# Fitting a minibinder to a Halomonas glutathione S-transferase family protein

The binder covers a largely helical face of a glutathione S-transferase family protein from Halomonas, where leucines and aromatic rings lie among charged side chains. All structures and binding outcomes here are computed by a model, and none is measured experimentally.

Target: MPLSSGAIWRRHLLPSSPAARAQVDQWLSFIVTEMEQPLWNQAKHKFALPTDKRVPAILPVCAWEFQRALSALERRYNGQENLVGNTFTLADLFLTHTLSWAVSMKHRLPEPLLAYRERHIQRAAMARAIEKEQAAAES

Starting binder, 85 residues: DDDDDEENEEKLARIRELFAEIRRIGTSDIEEVYNLLEEAYELLMKLLASVDNEKHNPKIHFFFHQFLREFYAFDERVQEEERRR

This is the structural model for those sequences.
């Protein structure tokens, strides 16, 4: 089955080569600190915090901080299919998720990052479609 | 729609179970932990492809972070085990 046949990918998801691993770590650090924090603060103050704990005035700051993070990301992203090497890693997983979250929060993405996201979302959509076909066949 | 939301909640519940099992097994069965991490990863990829909306993405992001923490914690334990040999 496709789920069990993915064993080789796990050794590439977090590569063992010190150089490649350092690159994954660097991408993850940037994504988690620079990109996710403005998005999470936006979500907290729009709907996740109790109403009396929200500070609506920070929402424009969240937007500004996220745009700053996108500008920094654009300088690091060179159009490559995968962020580290030629395989899908944790860096790609997290960037794709974070870009999808940004779109859902109504942020506009530069065209190269939209294309990057679309390629990896199409990968995920294909895996979900295969799962539904297999579940239907087994019923 | 509501069927997709229920299906997504089932995936999240399964991922939570996987994380608990991974912590319980530790390095006593490295291949089994990698199989469980693979299942969690496949579920996260399917969640990534599901219906996207503002409220679901913040809820789901914690599971992506938990996966990251579990993967790095396990990798660190495996590396520590190798150094002891």
């Amino acid at each position: 089955m496709p789920l069990s046949s993915g064993a080789i990918w796990r050794r590439h998801l977090l590569p063992s080569s010190p150089a490649a691993r350092a690159q994954v770590d660097q991408w993850l650090s940037f994504i988690v600190t620079e990109m996710e924090q403005p998005l999470w603060n936006q979500a907290k103050h729009k709907f996740a915090l109790p109403t009396d704990k929200r500070v609506p005035a920070i929402l424009p700051v969240c937007a500004w901080e996220f745009q700053r993070a996108l500008s920094a990301l654009e300088r690091r992203y060179n159009g490559q299919e995968n962020l580290v090497g030629n395989t899908f890693t944790l860096a790609d997983l997290f960037l794709t998720h974070t870009l999808s979250w940004a779109v859902s929060m109504k942020h506009r993405l530069p065209e190269p990052l939209l294309a990057y996201r679309e390629r990896h979302i199409q990968r995920a959509a294909m895996a979900r479609a295969i799962e539904k076909e297999q579940a239907a066949a087994e019923s | 729609d509501d069927d997709d939301d229920e299906e997504n909640e089932e995936k999240l519940a399964r991922i939570r179970e996987l994380f608990a099992e991974i912590r319980r097994i530790g390095t006593s069965d490295i291949e089994e932990v990698y199989n469980l991490l693979e299942e969690a990863y496949e579920l996260l990829m399917k969640l990534l492809a599901s219906v996207d909306n503002e409220k679901h993405n913040p809820k789901i992001h914690f599971f992506f972070h938990q996966f990251l923490r579990e993967f790095y914690a396990f990798d660190e334990r495996v590396q520590e085990e190798e150094r002891r040999r």

Binder residues are spelled out, while three-letter names such as Trp9 always belong to the target. Each variant is built from, and compared with, the reference, meaning the best design so far.

## Variant 1

Glutamate 38 rests on Trp9, alanine 49 grazes Arg128, and glutamate 54 pairs with Lys46 beside Phe47 and Met105. Which way does affinity move with glutamate 38 to tryptophan, alanine 49 to phenylalanine and glutamate 54 to aspartate?

Prediction: Downward; affinity likely drops. The tryptophan keeps Trp9 and the phenylalanine reaches Ile121 and Ala125. The aspartate pairs with Lys106 instead and loses its packing, which may outweigh those additions.

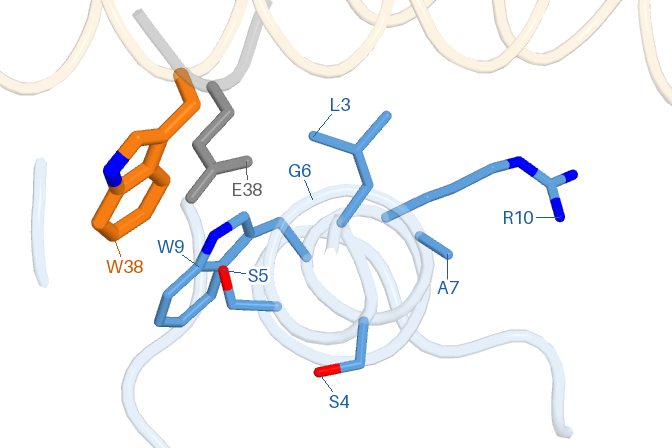
Glutamate 38 to tryptophan near Trp9 and Arg10, with the old side chain gray, the new one orange and the target's residues blue. Only one of the repeated predictions is pictured each time, with dashes for its possible hydrogen bonds; the text follows the consensus of the predictions, so the two can differ.

## Variant 2

Aspartate 52 brushes Ser104, glutamate 54 meets Lys46, Phe47 and Met105, and aspartate 75 touches Leu14 and pairs with Arg21. Are aspartate 52 to glutamine, glutamate 54 to aspartate and aspartate 75 to serine worth making?

Prediction: Probably not; binding is expected to fall sharply. Positions 52 and 54 hold no lasting contact, and the serine only skims Leu14. Losing salt bridges at both ends of the binder's third helix is a plausible cause.

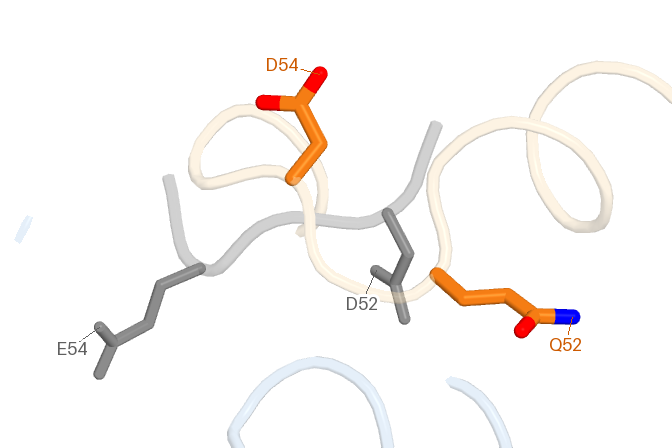
Glutamate 54 to aspartate and aspartate 52 to glutamine, with the old binder overlaid on the new pose and no target residue near enough to draw.

## Variant 3

Glutamate 38 touches Trp9, aspartate 52 brushes Ser104, and phenylalanine 67 lies against Leu13, Leu90 and Leu93. Is the binder improved by glutamate 38 to aspartate, aspartate 52 to serine and phenylalanine 67 to valine?

Prediction: It appears not; modelled binding worsens. The new aspartate shifts to Ser5, while the serine and valine make no stable contact. Valine is probably too short to reach the leucines, though its effect is not isolated.

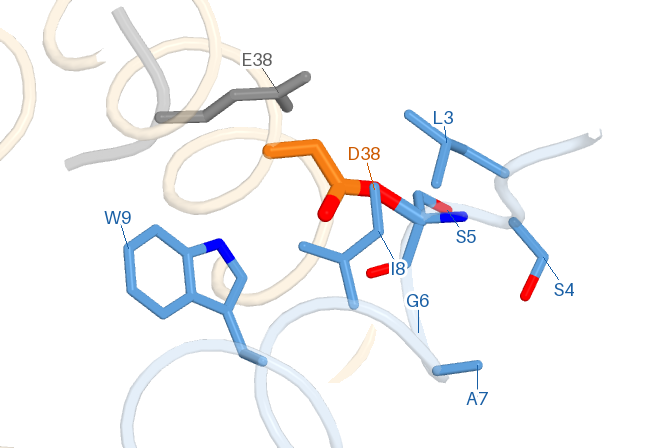
Glutamate 38 to aspartate near Ser5 and Trp9.

## Variant 4

Leucine 48 sits against Thr96, His97 and Ile121. Following leucine 48 to phenylalanine, how does the binder compare with the reference?

Prediction: It is expected to bind worse. The ring touches the same residues, so contacts alone do not explain the decline. A bulkier, flatter side chain may fit this spot poorly.

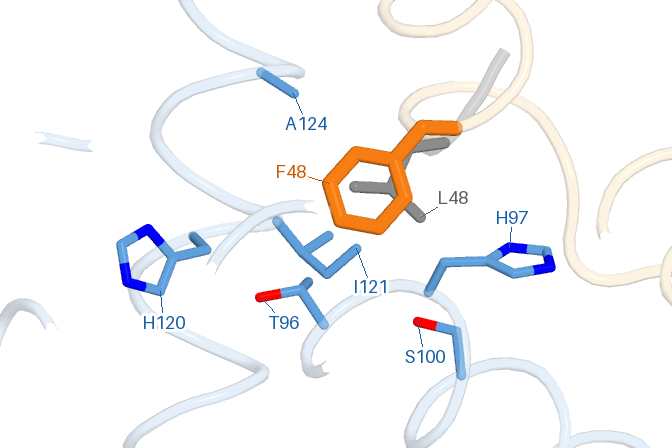
Leucine 48 to phenylalanine beside Thr96, His97 and Ile121.

## Variant 5

Glutamate 42 has no regular partner, glutamate 54 meets Lys46, Phe47 and Met105, and phenylalanine 67 covers Leu13, Leu90 and Leu93. How does affinity shift with glutamate 42 to glutamine, glutamate 54 to leucine and phenylalanine 67 to tryptophan?

Prediction: Affinity likely falls. The glutamine grazes Arg128, the leucine keeps only Met105, and the tryptophan only Leu90. Alongside the valine variant, this suggests that position 67 needs a matching shape as well as a hydrophobic side chain.

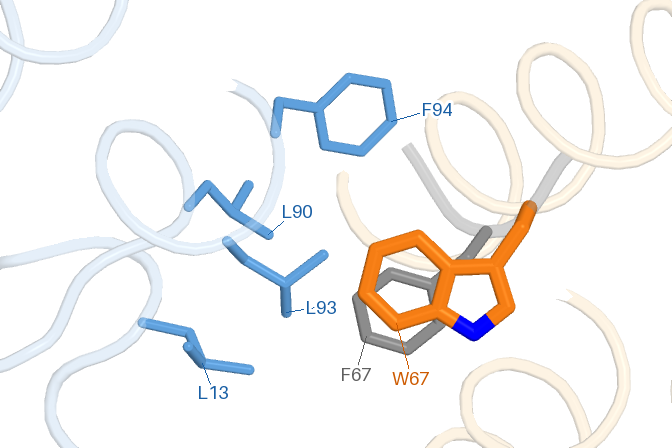
Phenylalanine 67 to tryptophan among Leu13, Leu90 and Leu93.

## Variant 6

Tyrosine 41 nestles among Trp9, Leu13, Phe88 and Leu93. Is tyrosine 41 to histidine worth trying?

Prediction: Probably, yes; a gain in binding is expected. Histidine keeps the same partners, methionine 45 reaches Leu93, and aspartate 4 and lysine 11 form salt bridges with Lys132 and Glu131. The smaller ring may let the binder settle more comfortably. This variant becomes the reference.

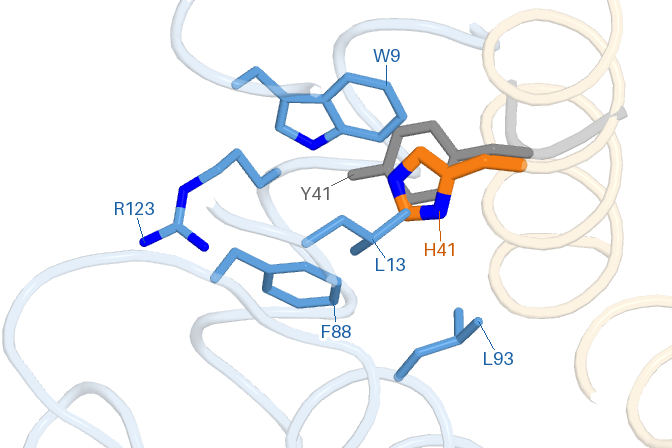
Tyrosine 41 to histidine among Trp9, Leu13, Phe88 and Leu93.

## Variant 7

Isoleucine 60 makes only glancing contact with His97. Does isoleucine 60 to histidine improve the binder?

Prediction: Apparently not; computed binding weakens. The histidine is equally marginal, so local contacts explain little. Farther away, the salt bridges to Lys132 and Glu131 disappear.

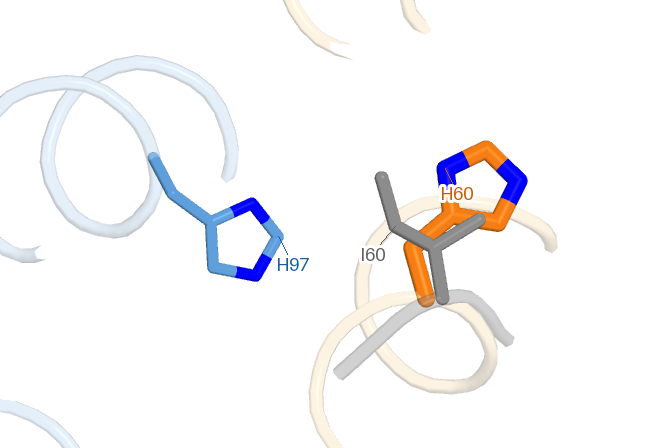
Isoleucine 60 to histidine beside His97.

## Variant 8

Glutamate 42 still lacks a steady partner. After glutamate 42 to aspartate, how does binding compare with the reference?

Prediction: It is likely weaker. The aspartate gains a salt bridge with Arg128, but lysine 46 loses one with Glu131. An added charge pair on this edge evidently need not bring a net gain.

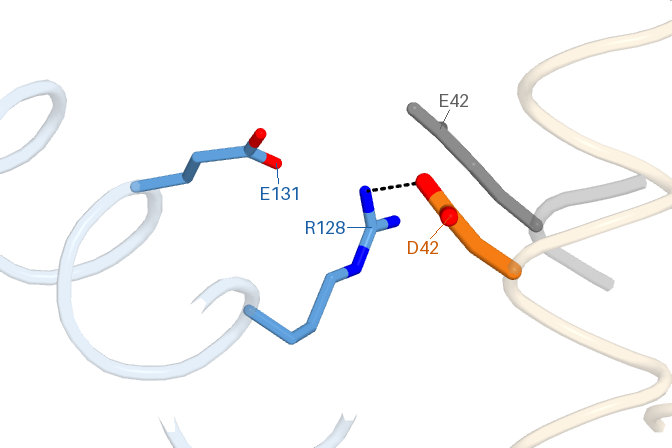
Glutamate 42 to aspartate near Arg128 and Glu131.

## Variant 9

Proline 58 leans on Ala43, Phe47 and Trp101. In which direction does proline 58 to valine shift affinity?

Prediction: Neither; affinity likely stays about the same. Valine trades Ala43 for Trp40 and keeps the other rings, suggesting that either compact, nonpolar side chain suits this aromatic patch. Proline stays.

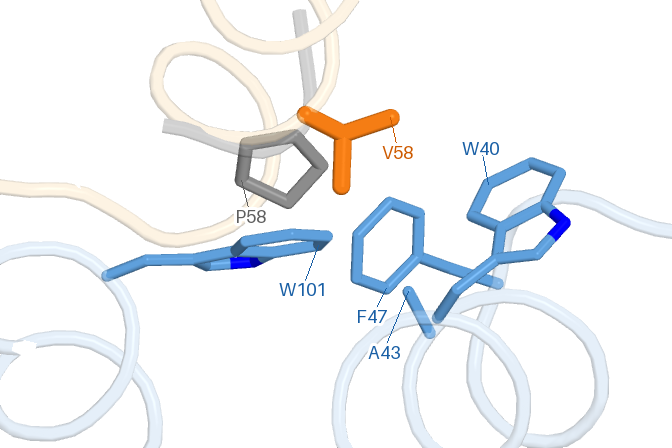
Proline 58 to valine among Trp40, Ala43, Phe47 and Trp101.

## Variant 10

Tyrosine 34 lies on Arg10, glutamate 54 pairs with Lys46 and touches Phe47, and histidine 61 rests on Trp101. Is it worth combining tyrosine 34 to glutamine, glutamate 54 to proline and histidine 61 to asparagine?

Prediction: Probably so; binding is expected to strengthen. The glutamine hydrogen-bonds to Arg10 and fits against Gly6 and Ala7. The proline gives up the salt bridge but contacts Phe47, Ser104 and Met105. The asparagine keeps Trp101 and hydrogen-bonds to Glu36 and His97. Amides can both donate and accept hydrogen bonds, which may suit these polar spots, but no single mutation can be credited. All three enter the reference.

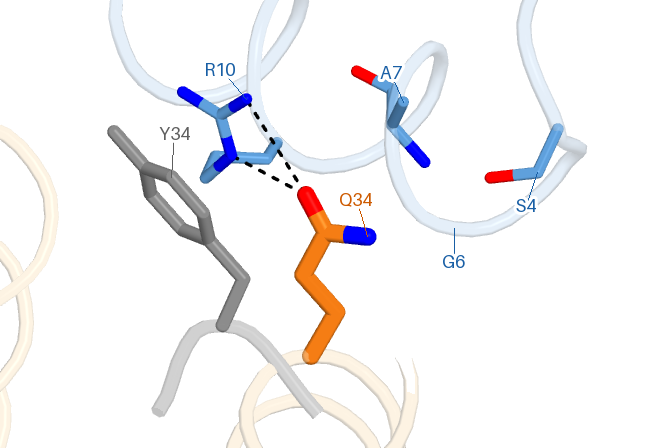
Tyrosine 34 to glutamine near Gly6, Ala7 and Arg10.

## Variant 11

Aspartate 52 brushes Ser104, proline 58 now meets Trp40 and Trp101, and isoleucine 60 grazes His97. Do aspartate 52 to arginine, proline 58 to valine and isoleucine 60 to leucine improve the binder?

Prediction: It seems not; little change is expected. The arginine stays peripheral, the valine adds Phe47, and the leucine settles on His97. These gains may be offset as glutamate 31 loses its hydrogen bond to Ser4.

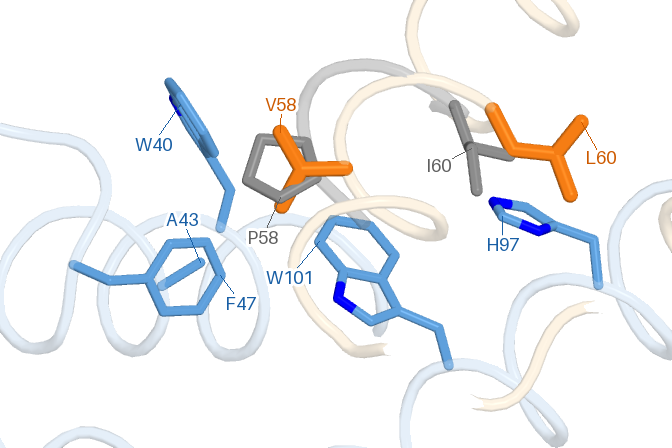
Proline 58 to valine and isoleucine 60 to leucine near Trp40, Phe47, His97 and Trp101.

## Variant 12

In the current reference, glutamate 42 lies near the similarly charged Glu131. How does glutamate 42 to aspartate compare in this setting?

Prediction: It is expected to bind comparably. Shortening the side chain leaves the two negative charges close together. The same mutation lowered predicted binding earlier, so its effect seems to depend on the surrounding design.

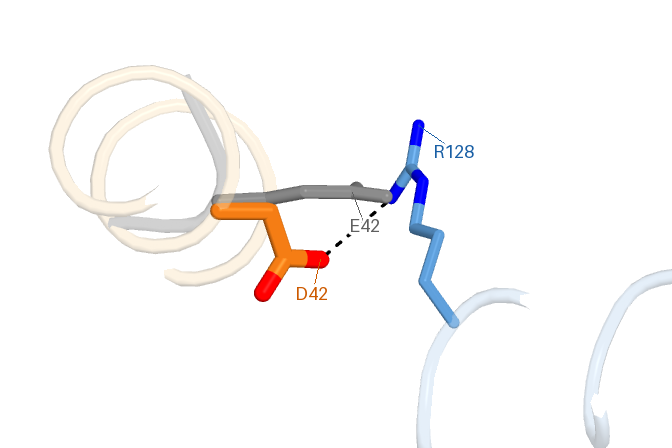
Glutamate 42 to aspartate near Arg128.

## Variant 13

Leucine 48 touches Thr96 and His97, lysine 55 lies on Phe47, and phenylalanine 71 spans Trp9, Arg10, Leu13, Leu14 and Leu90. Where does affinity go with leucine 48 to glutamine, lysine 55 to arginine and phenylalanine 71 to leucine?

Prediction: Steeply downward; a large drop is likely. The glutamine swaps packing for a hydrogen bond to His97, the arginine only skims Phe47, and leucine 71 retains just Leu13 and Leu90. The binder also shifts on the target, probably because two hydrophobic anchors weaken together.

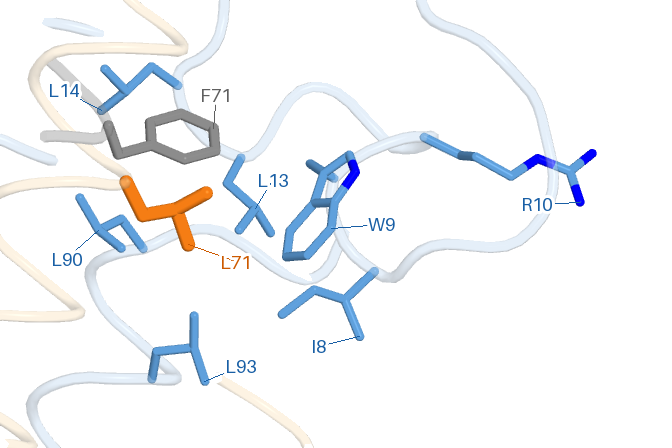
Phenylalanine 71 to leucine among Trp9, Arg10, Leu13, Leu14 and Leu90.

## Variant 14

Glutamate 31 hydrogen-bonds to Ser4, proline 54 meets Phe47, Ser104 and Met105, and leucine 68 touches Leu90 and Phe94. Are glutamate 31 to arginine, proline 54 to glutamate and leucine 68 to phenylalanine worthwhile?

Prediction: Probably not; weaker binding is expected. Glutamate 54 restores the Lys46 salt bridge and the phenylalanine adds Leu28, but the arginine finds no partner and glutamine 34 leaves Arg10. Loosening near the target's N-terminus may be responsible.

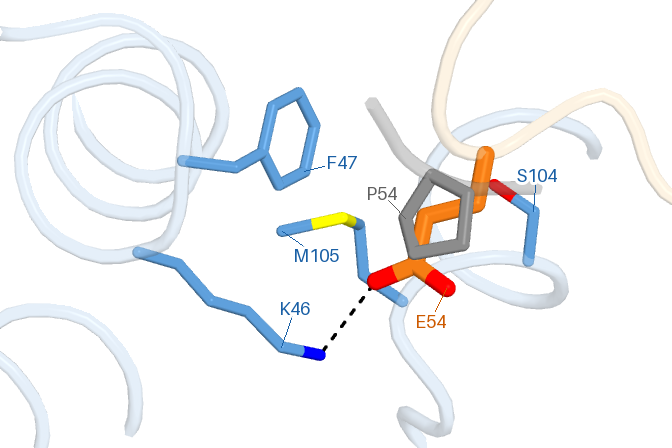
Proline 54 to glutamate near Lys46, Phe47, Ser104 and Met105.

## Variant 15

Histidine 41 now hydrogen-bonds to Trp9 and packs with it, Phe88 and Leu93. Is the binder improved by histidine 41 to tryptophan?

Prediction: It appears not; modelled binding declines. Tryptophan touches Trp9 and Leu13 but loses Phe88, Leu93 and the hydrogen bond. With tyrosine also trailing histidine, this site seems to prefer a small ring.

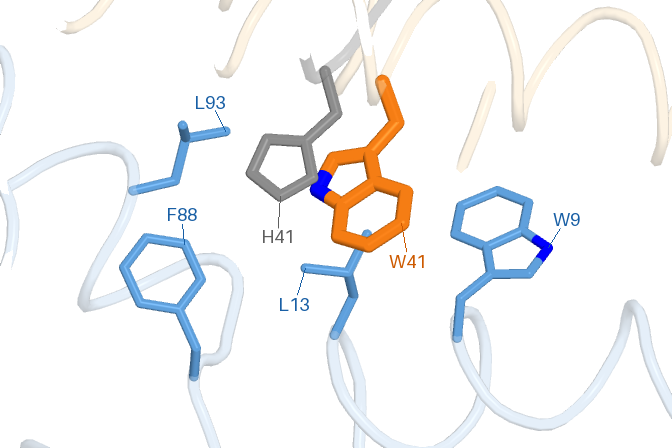
Histidine 41 to tryptophan near Trp9, Leu13, Phe88 and Leu93.

## Variant 16

Glutamate 31 bonds to Ser4, proline 54 contacts Phe47, Ser104 and Met105, and phenylalanine 74 lies on Arg10. Following glutamate 31 to leucine, proline 54 to leucine and phenylalanine 74 to tyrosine, how does the binder compare?

Prediction: It likely binds worse than the reference. The tyrosine keeps Arg10, but leucine 31 cannot make the side-chain hydrogen bond and leucine 54 merely brushes Ser104. Either loss could contribute.

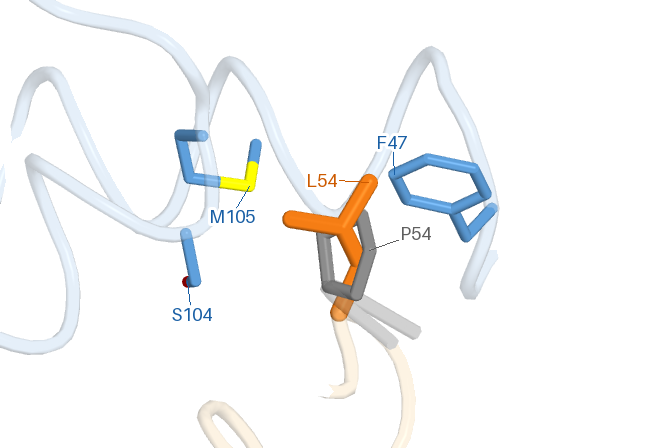
Proline 54 to leucine near Phe47, Ser104 and Met105.

## Variant 17

Glutamate 38 touches Trp9, lysine 55 touches Phe47, and tyrosine 72 covers Leu14, Leu28 and Leu90 while hydrogen-bonding to Asp25. How does affinity respond to glutamate 38 to arginine, lysine 55 to arginine and tyrosine 72 to methionine?

Prediction: It likely stays about level. Arginine 38 adds a hydrogen bond to Ser5 and a salt bridge with Glu131, arginine 55 keeps Phe47, and the methionine retains only Leu14. Gains and losses may cancel, and the reference stands.

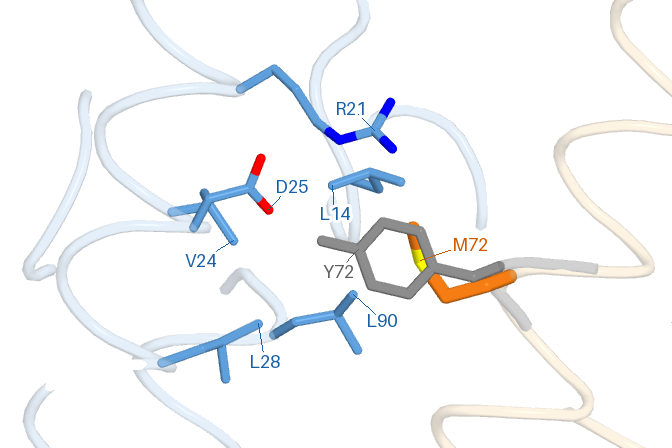
Tyrosine 72 to methionine near Leu14, Asp25, Leu28 and Leu90.

## What this target wants

The best design is variant 10, which combines tyrosine 34 to glutamine, tyrosine 41 to histidine, glutamate 54 to proline and histidine 61 to asparagine. It is predicted to bind far better than the start, through a confidently modelled interface.

Final binder: DDDDDEENEEKLARIRELFAEIRRIGTSDIEEVQNLLEEAHELLMKLLASVDNPKHNPKINFFFHQFLREFYAFDERVQEEERRR

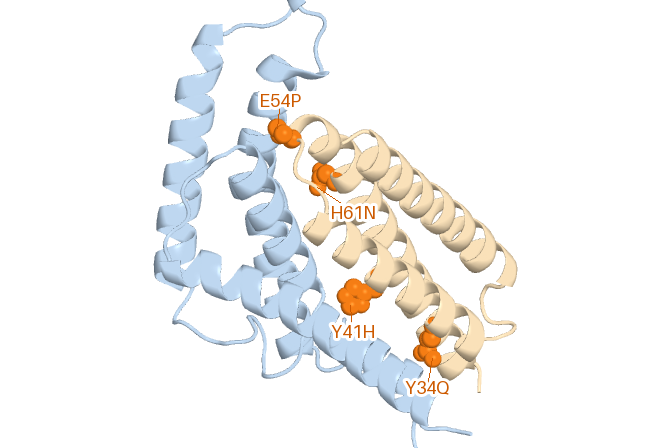
The final complex, with the target pale blue, the binder pale orange and side chains that differ from the start as orange spheres.

The predictions favor a hydrophobic core from the binder's third helix: phenylalanines 64, 67 and 71, leucine 68 and tyrosine 72, covering the region around Leu13, Leu90, Leu93 and Phe94. From the second helix they favor leucine 48 against His97 and a small polar ring at 41 beside Trp9, both supported by single mutations. The aromatic patch around Phe47 and Trp101 takes proline or valine at 58, and proline at 54 in the best design.

Polar partners complete that interface: glutamate 31 for Ser4, glutamine 34 for Arg10, asparagine 61 and histidine 65 for Glu36, and aspartate 75 for Arg10 and Arg21. Their individual contributions remain untested.

The predictions argue against larger rings at 41 and 48, histidine at 60, and combinations that resize phenylalanine 67 or 71 or remove the acid at 31 or 75. Throughout, they favor fit over added bulk, and an extra salt bridge does not by itself make a better design.